Fitting a nanobody to a DUF262 domain

A surface that mixes apolar patches with acidic side chains poses a double problem: a binder must cover the hydrocarbon while leaving the polar groups partners to replace the water they lose. The surface in this case belonged to a DUF262 domain-containing protein from Actinomycetes, and the binder was a nanobody. All structures and binding effects were computed, with no laboratory measurement behind them.

Target: MSSLKEKPTAATFDVEALVAAAWNGEIRVPHFQRGFRWAREDVRRLFDSIVKGYPVGSLLLWERPAAQQQVTLGALHFDAPATDAAQWVVDGQQRITALANALHPSGQSDQKFALSYNLKNGKFISSPPTADPMVIPLPIVLSPADPEMVRPVPRDCGAP

Starting nanobody: QVQLVETGGGLVQAGGSLRLSCATSGFTFSLYAMGWYRQAPGKERELVASISILGSTNYADSVKGRFTISRDNAKNTISLEMNSLKPDDTAVYYCNIRNGYDSDYENWGQGTQVTVSS

Here is the predicted structure of the unmutated complex.
Amino acid sequence: MSSLKEKPTAATFDVEALVAAAWNGEIRVPHFQRGFRWAREDVRRLFDSIVKGYPVGSLLLWERPAAQQQVTLGALHFDAPATDAAQWVVDGQQRITALANALHPSGQSDQKFALSYNLKNGKFISSPPTADPMVIPLPIVLSPADPEMVRPVPRDCGAP
Amino acid sequence: QVQLVETGGGLVQAGGSLRLSCATSGFTFSLYAMGWYRQAPGKERELVASISILGSTNYADSVKGRFTISRDNAKNTISLEMNSLKPDDTAVYYCNIRNGYDSDYENWGQGTQVTVSS
Repeated sequence: MSSLKEKPTAATFDVEALVAAAWNGEIRVPHFQRGFRWAREDVRRLFDSIVKGYPVGSLLLWERPAAQQQVTLGALHFDAPATDAAQWVVDGQQRITALANALHPSGQSDQKFALSYNLKNGKFISSPPTADPMVIPLPIVLSPADPEMVRPVPRDCGAP
Repeated sequence: QVQLVETGGGLVQAGGSLRLSCATSGFTFSLYAMGWYRQAPGKERELVASISILGSTNYADSVKGRFTISRDNAKNTISLEMNSLKPDDTAVYYCNIRNGYDSDYENWGQGTQVTVSS
């Protein structure tokens, strides 16, 4: 009956791998579910929960083919390749969208996703308009560093 | 630096089996999709099997049902189990990172030779 792999409700997931999969075009959001509806405060609360080790809920994914397509995921726009085994999000699209955008450097250009970590008090805050050495943008704090890595890069839809 | 080392090739009779292994280093393995490719003399390199970041697999039609790709994120390796081998499977086999965009990772290992005799 079901063609989906359903993850347990209490299961944790590797946020870095999930985000990398989203950036790589492995995760697709069905057209009828594509609106991002969270405010910045919802995004902040998600990261606060992750840092405290709280469960962030389960995802419901449906493995099926996807054509090559231009994907919009929040503020990210990229050309995802065709694949026979994409992971279509049935439930959890707000969380995936928030994670993928807030951890991507391009997300700092969108008020909903422009978050930083305040080293002075250990809290996530809106990224300040001017640089502060004690306030570190989220992509810098949480993105893995890999000096020889070829990483997927969403196509910048705002570039000339 | 990224290193990709393929092993497990050899000479085998048609109908036989081989297991290829790819040891990787120099990158955070669990964050990348991986693929096995092959190149026969005079032909272009072709994708044989792929495994996604989240573990989904995909196969070329010519090997479906006979080959199985797997990954071990604890050991930073991918493997290719090859069963029911045919002479047409004769090629040098390579592993590599699969990029989700059109840009290719251009650093290939030496590969491992698989030769299937009649």

Positions are numbered sequentially along each chain, not by an antibody convention. Each round made two swaps in the baseline, the best nanobody up to that point.

The first round changed S to G at position 52 and I to N at position 53, both in CDR2. S52 had hydrogen-bonded to the target's E26, while I53 lay against A17, A20, A21, N24 and E26. Versus the baseline, the variant was probably a far weaker binder. No reliable pose emerged, plausibly because a hydroxyl and an apolar contact were lost together.

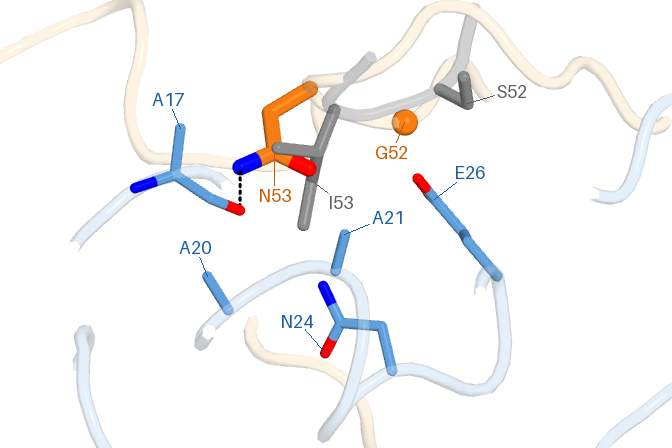
Swaps at 52 and 53 near target A20, A21 and E26, with old side chains gray, new ones orange and target residues blue. Here and below, any dashes link polar atoms that lie close in one sampled model; the text goes by what most predictions agree on, which may be fewer bonds.

Round two changed S to R at position 30 in CDR1 and D to Y at position 102 in CDR3. S30 had grazed the target's A17, and D102 had no lasting partner. The result was likely a tighter binder, and it became the baseline. R30 formed salt bridges with the target's D14 and E16, while Y102 rested on P152. Either charge pairing or added packing could explain the gain.

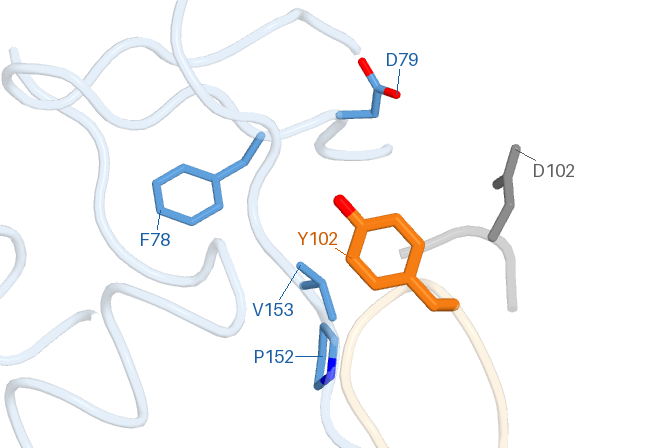
D to Y at position 102, near target F78, P152 and V153.

Next came L to H at position 54 and I to R at position 97 in CDR3. L54 had touched the target's A21 and Q87, its backbone bonding to E26, and I97 had touched M149. Predicted affinity fell sharply, with no dependable pose. Both swaps brought polar groups to apolar contacts, perhaps at a cost in desolvation.

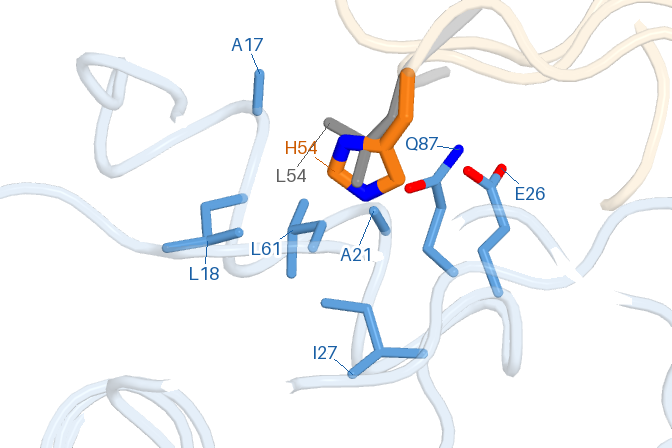
L to H at position 54, overlaid on the earlier pose near target A21, I27 and Q87.

Round four changed L to F at position 31 in CDR1 and I to Y at position 97. L31 had lain on the target's helix at E16, A17 and A20, and I97 on M149. The modelled interaction became much weaker, and the nanobody could not be placed with confidence. Rigid rings may have fitted poorly where aliphatic chains had sat.

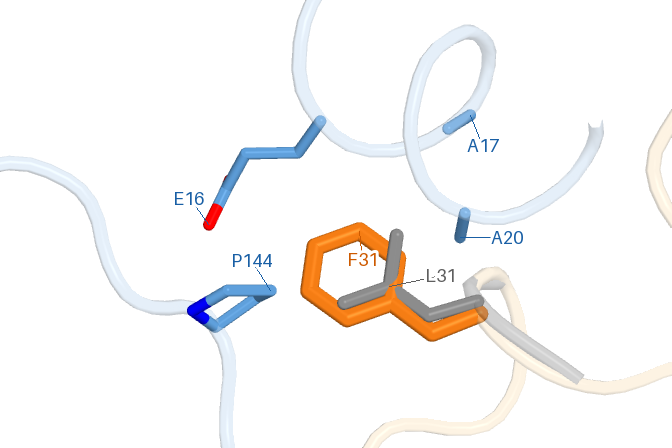
L to F at position 31, overlaid on the earlier pose near target E16, A17 and A20.

Round five changed S to A at position 52 and L to A at position 54, two residues that had hydrogen-bonded to the target's E26. This variant was probably far weaker than the baseline, and its pose was uncertain. Alanine could presumably replace neither the serine's hydroxyl nor the leucine's reach toward the target's A21 and Q87.

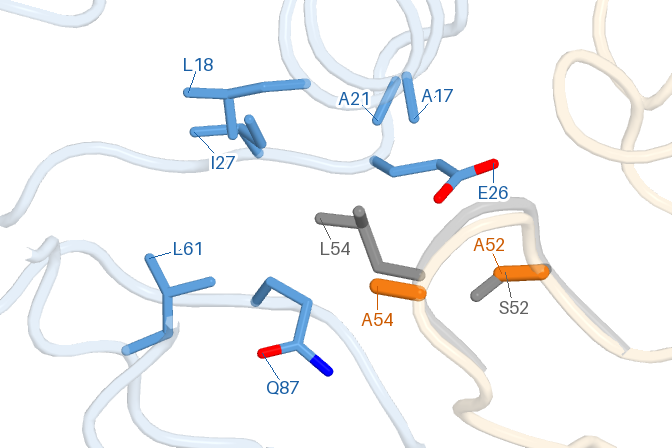
Alanines at 52 and 54, overlaid on the earlier pose near target A21, E26 and Q87.

Round six changed S to R at position 56 in CDR2 and N to Y at position 99 in CDR3. S56 had hydrogen-bonded to the target's E63, Q87 and A85 backbone, and N99 to the V150 backbone. Binding was likely looser. R56 made a salt bridge with the target's E63 and Y99 met M149 and R151, but the binder's S52 and I53 lost their packing on E26, and G100 its bond to N24. The larger side chains may have disturbed more than they added.

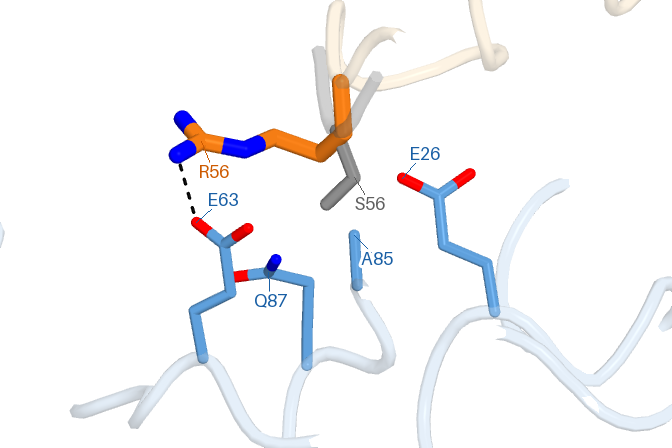
S to R at position 56, near target E26, E63 and Q87.

Round seven changed Y to L at position 59 in CDR2 and Y to F at position 105 in CDR3. The tyrosines had touched the target's M1 and M149, respectively. Predicted affinity roughly matched the baseline, which was retained. Neither replacement held a steady contact, suggesting that the old ones contributed little.

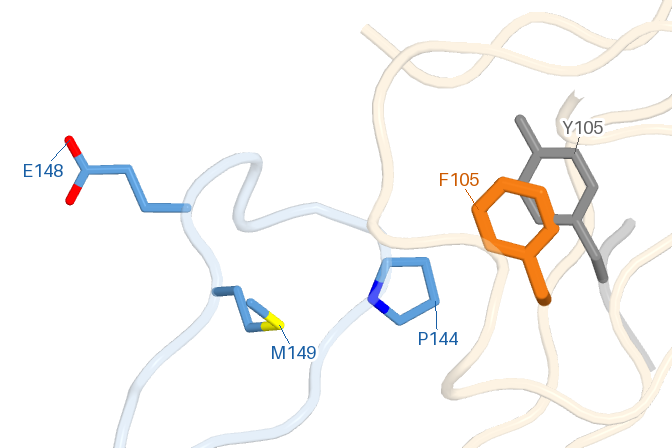
Y to F at position 105, near target P144, E148 and M149.

Round eight changed Y to W at position 59, which had touched the target's M1, and S to G at position 103 in CDR3, which had brushed V150. The modelled interaction was neither stronger nor weaker, so the baseline stood. W59 and the binder's T57 backbone engaged the target's S2, while G103 had no stable partner. Contacts with a possibly mobile chain end seemed to be worth little.

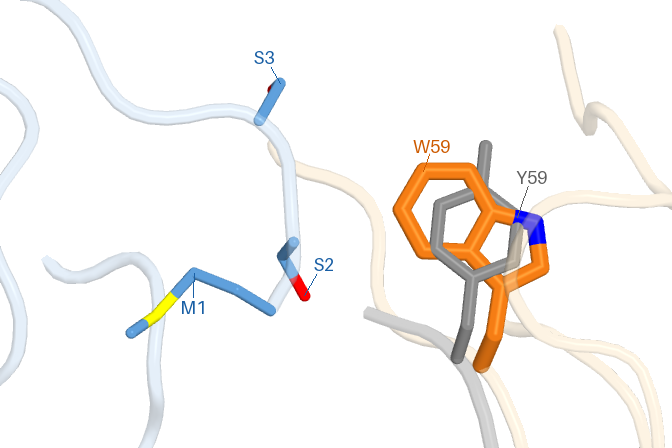
Y to W at position 59, near target M1, S2 and S3.

Round nine changed I to A at position 53 and L to I at position 54, neighbors that had met the target around A21 and E26. The variant was probably a much weaker binder, and no trustworthy pose was found. Hydrophobicity alone apparently did not suffice when one side chain shrank and the other branched closer to the backbone.

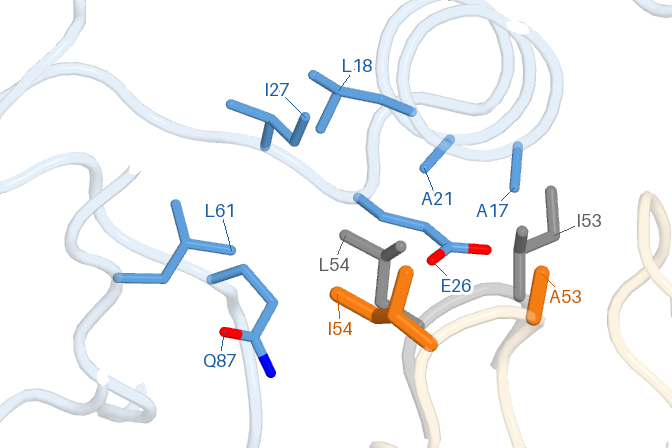
Swaps at 53 and 54, overlaid on the earlier pose near target A17, A21 and E26.

Round ten changed L to Q at position 31 and I to V at position 53. Both old residues had covered the target's A17 and A20. Binding was likely far looser, with the placement unresolved. An amide and a shorter branch may have covered these alanine methyl groups less well.

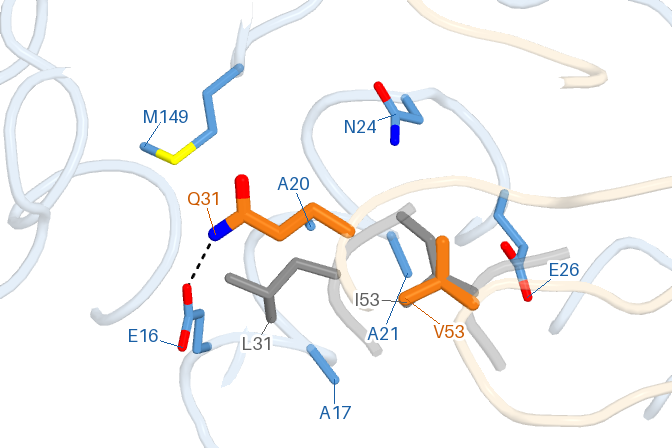
Swaps at 31 and 53, near target E16, A17, A20 and A21.

Round eleven stayed within CDR1, changing L to P at position 31 and A to S at position 33. L31 had rested on the target's helix, whereas A33 only skimmed N24 and E26. Computed affinity dropped steeply, leaving no credible pose. Proline may have bent the loop as well as removing the leucine's contact.

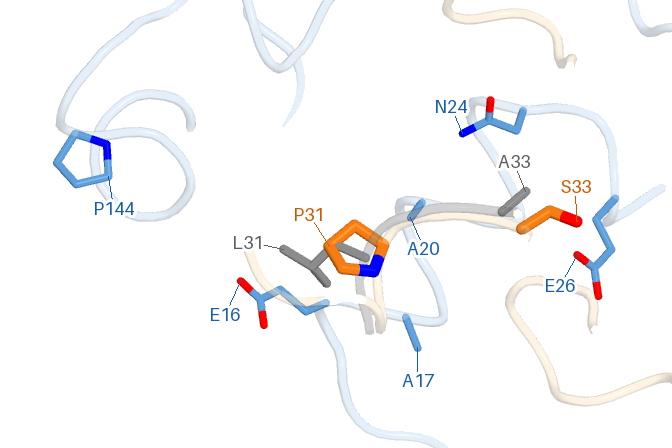
Swaps at 31 and 33, overlaid on the earlier pose near target A17, A20 and N24.

Round twelve changed I to S at position 53, over the target's alanines, and Y to W at position 101 in CDR3. Y101 had touched the target's N24, G25, A80 and P81 and bonded to the G25 backbone. The predicted interaction was much weaker, and the pose was in doubt. Every replacement of I53 had now accompanied such a loss, so the tryptophan was not necessarily responsible.

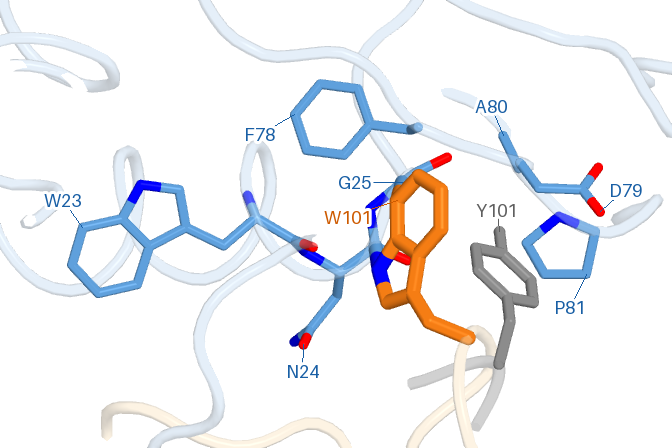
Y to W at position 101, near target N24, G25, A80 and P81.

Round thirteen changed L to Y at position 31, against the target's E16, A17 and A20, and I to V at position 97, against M149. The variant was probably far weaker than the baseline and had no convincing pose. With aromatic, polar and cyclic replacements all faring alike, position 31 seemed to need leucine's shape, although the partner swaps could have contributed.

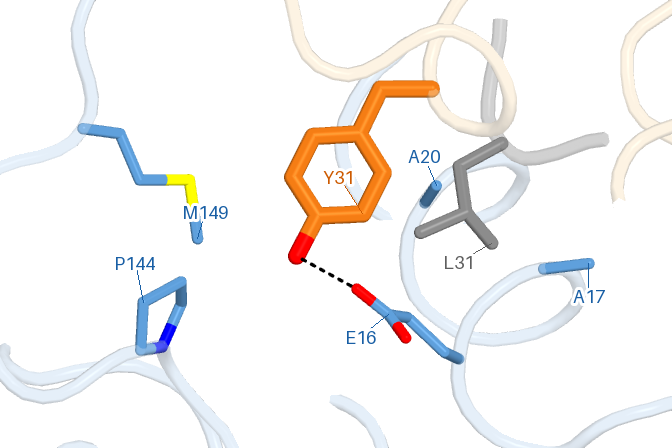
L to Y at position 31, overlaid on the earlier pose near target E16, A17 and A20.

Round fourteen changed G to H at position 100 and S to G at position 103, both in CDR3. G100 had bonded through its backbone to the target's N24, and S103 had brushed V150. This binder was likely tighter and became the baseline. H100 kept the backbone bond and packed on the target's P81, while the binder's Y101 moved from P81 to W23. G103 made no steady contact, so the added ring was a plausible cause, though it was never tested alone.

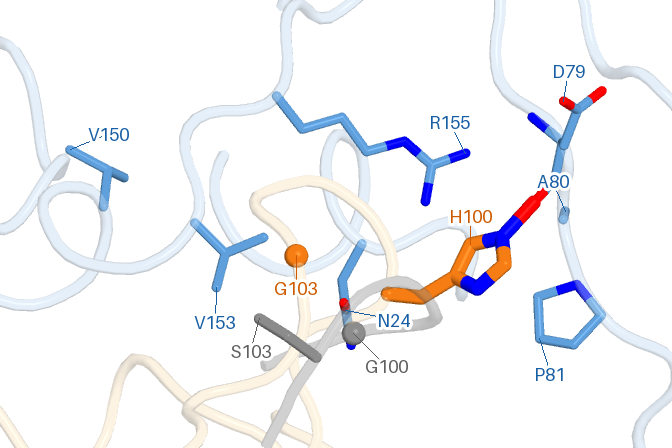
Swaps at 100 and 103, near target N24, P81 and V150.

Round fifteen changed L to I at position 54 and G to W at position 103. L54 had touched the target's F13, A21 and Q87, while G103 had no partner. Predicted affinity decreased greatly. I54 lost A21, and W103 hardly reached M149. The binder's S56 also lost its bond to E63, and Y105 its contact with M149. Altered branching, added bulk or both may have unseated the loops.

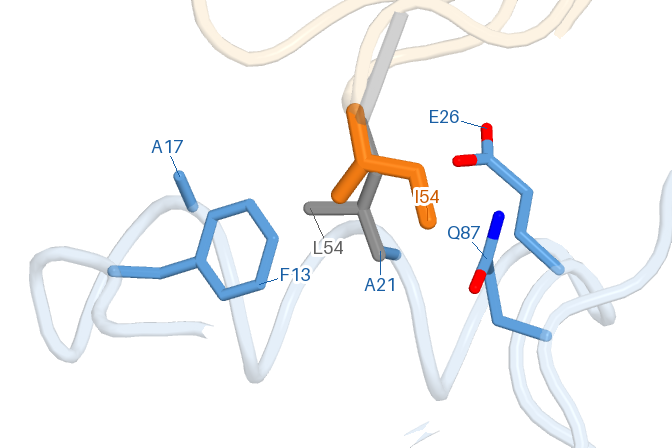
L to I at position 54, near target F13, A21 and Q87.

Round sixteen changed Y to F at position 32 in CDR1 and S to G at position 56. Y32 had touched the target's D146 and M149 and bonded to the D146 backbone, while S56 had bonded to E63, A85 and Q87. The modelled interaction grew stronger, and both swaps were kept. The pose shifted: F32 settled on the target's S143 and P144, and G56 only grazed E63 and A85. The binder's F27 gained P144, Y101 gained P154 and Y102 bonded to the L142 backbone, while T28 lost its bond to D146. Shedding two hydroxyls may have allowed a better overall fit.

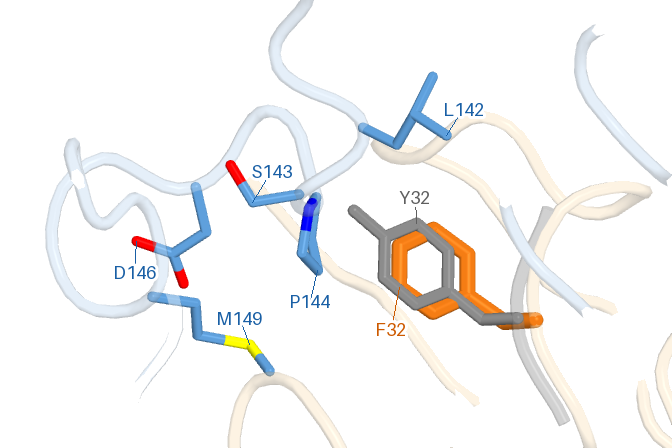
Y to F at position 32, near target S143, P144 and D146.

The best design thus carried R30, F32, G56, H100, Y102 and G103. It was predicted to bind far better than the start, with a confidently modelled interface.

Final nanobody: QVQLVETGGGLVQAGGSLRLSCATSGFTFRLFAMGWYRQAPGKERELVASISILGGTNYADSVKGRFTISRDNAKNTISLEMNSLKPDDTAVYYCNIRNHYYGDYENWGQGTQVTVSS

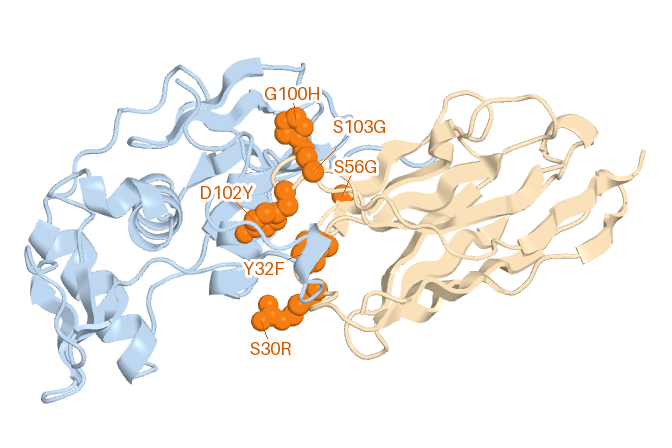
The final complex, with the target pale blue, the binder pale orange and the changed side chains as orange spheres.

The predictions favored an aliphatic core of binder residues L31, I53 and L54 over the target's A17, A20 and A21, with S52 and the CDR2 backbone satisfying E26. Around that core, they favored a positive charge at binder position 30 facing D14 and E16, phenylalanine at 32 against P144, and glycines at 56 and 103. Rings at 100 to 102 suited the target's P81, W23, P154 and L142, with backbone bonds to N24. Binder positions 59 and 105 appeared tolerant.

Because swaps came in pairs, these preferences remained inferences. The predictions argued against replacing binder residues 31, 52, 53, 54 or 97, even with close relatives, and against bulk at 56, 99 or 103. They did not favor a new salt bridge that came at the expense of the fit around the target's E26.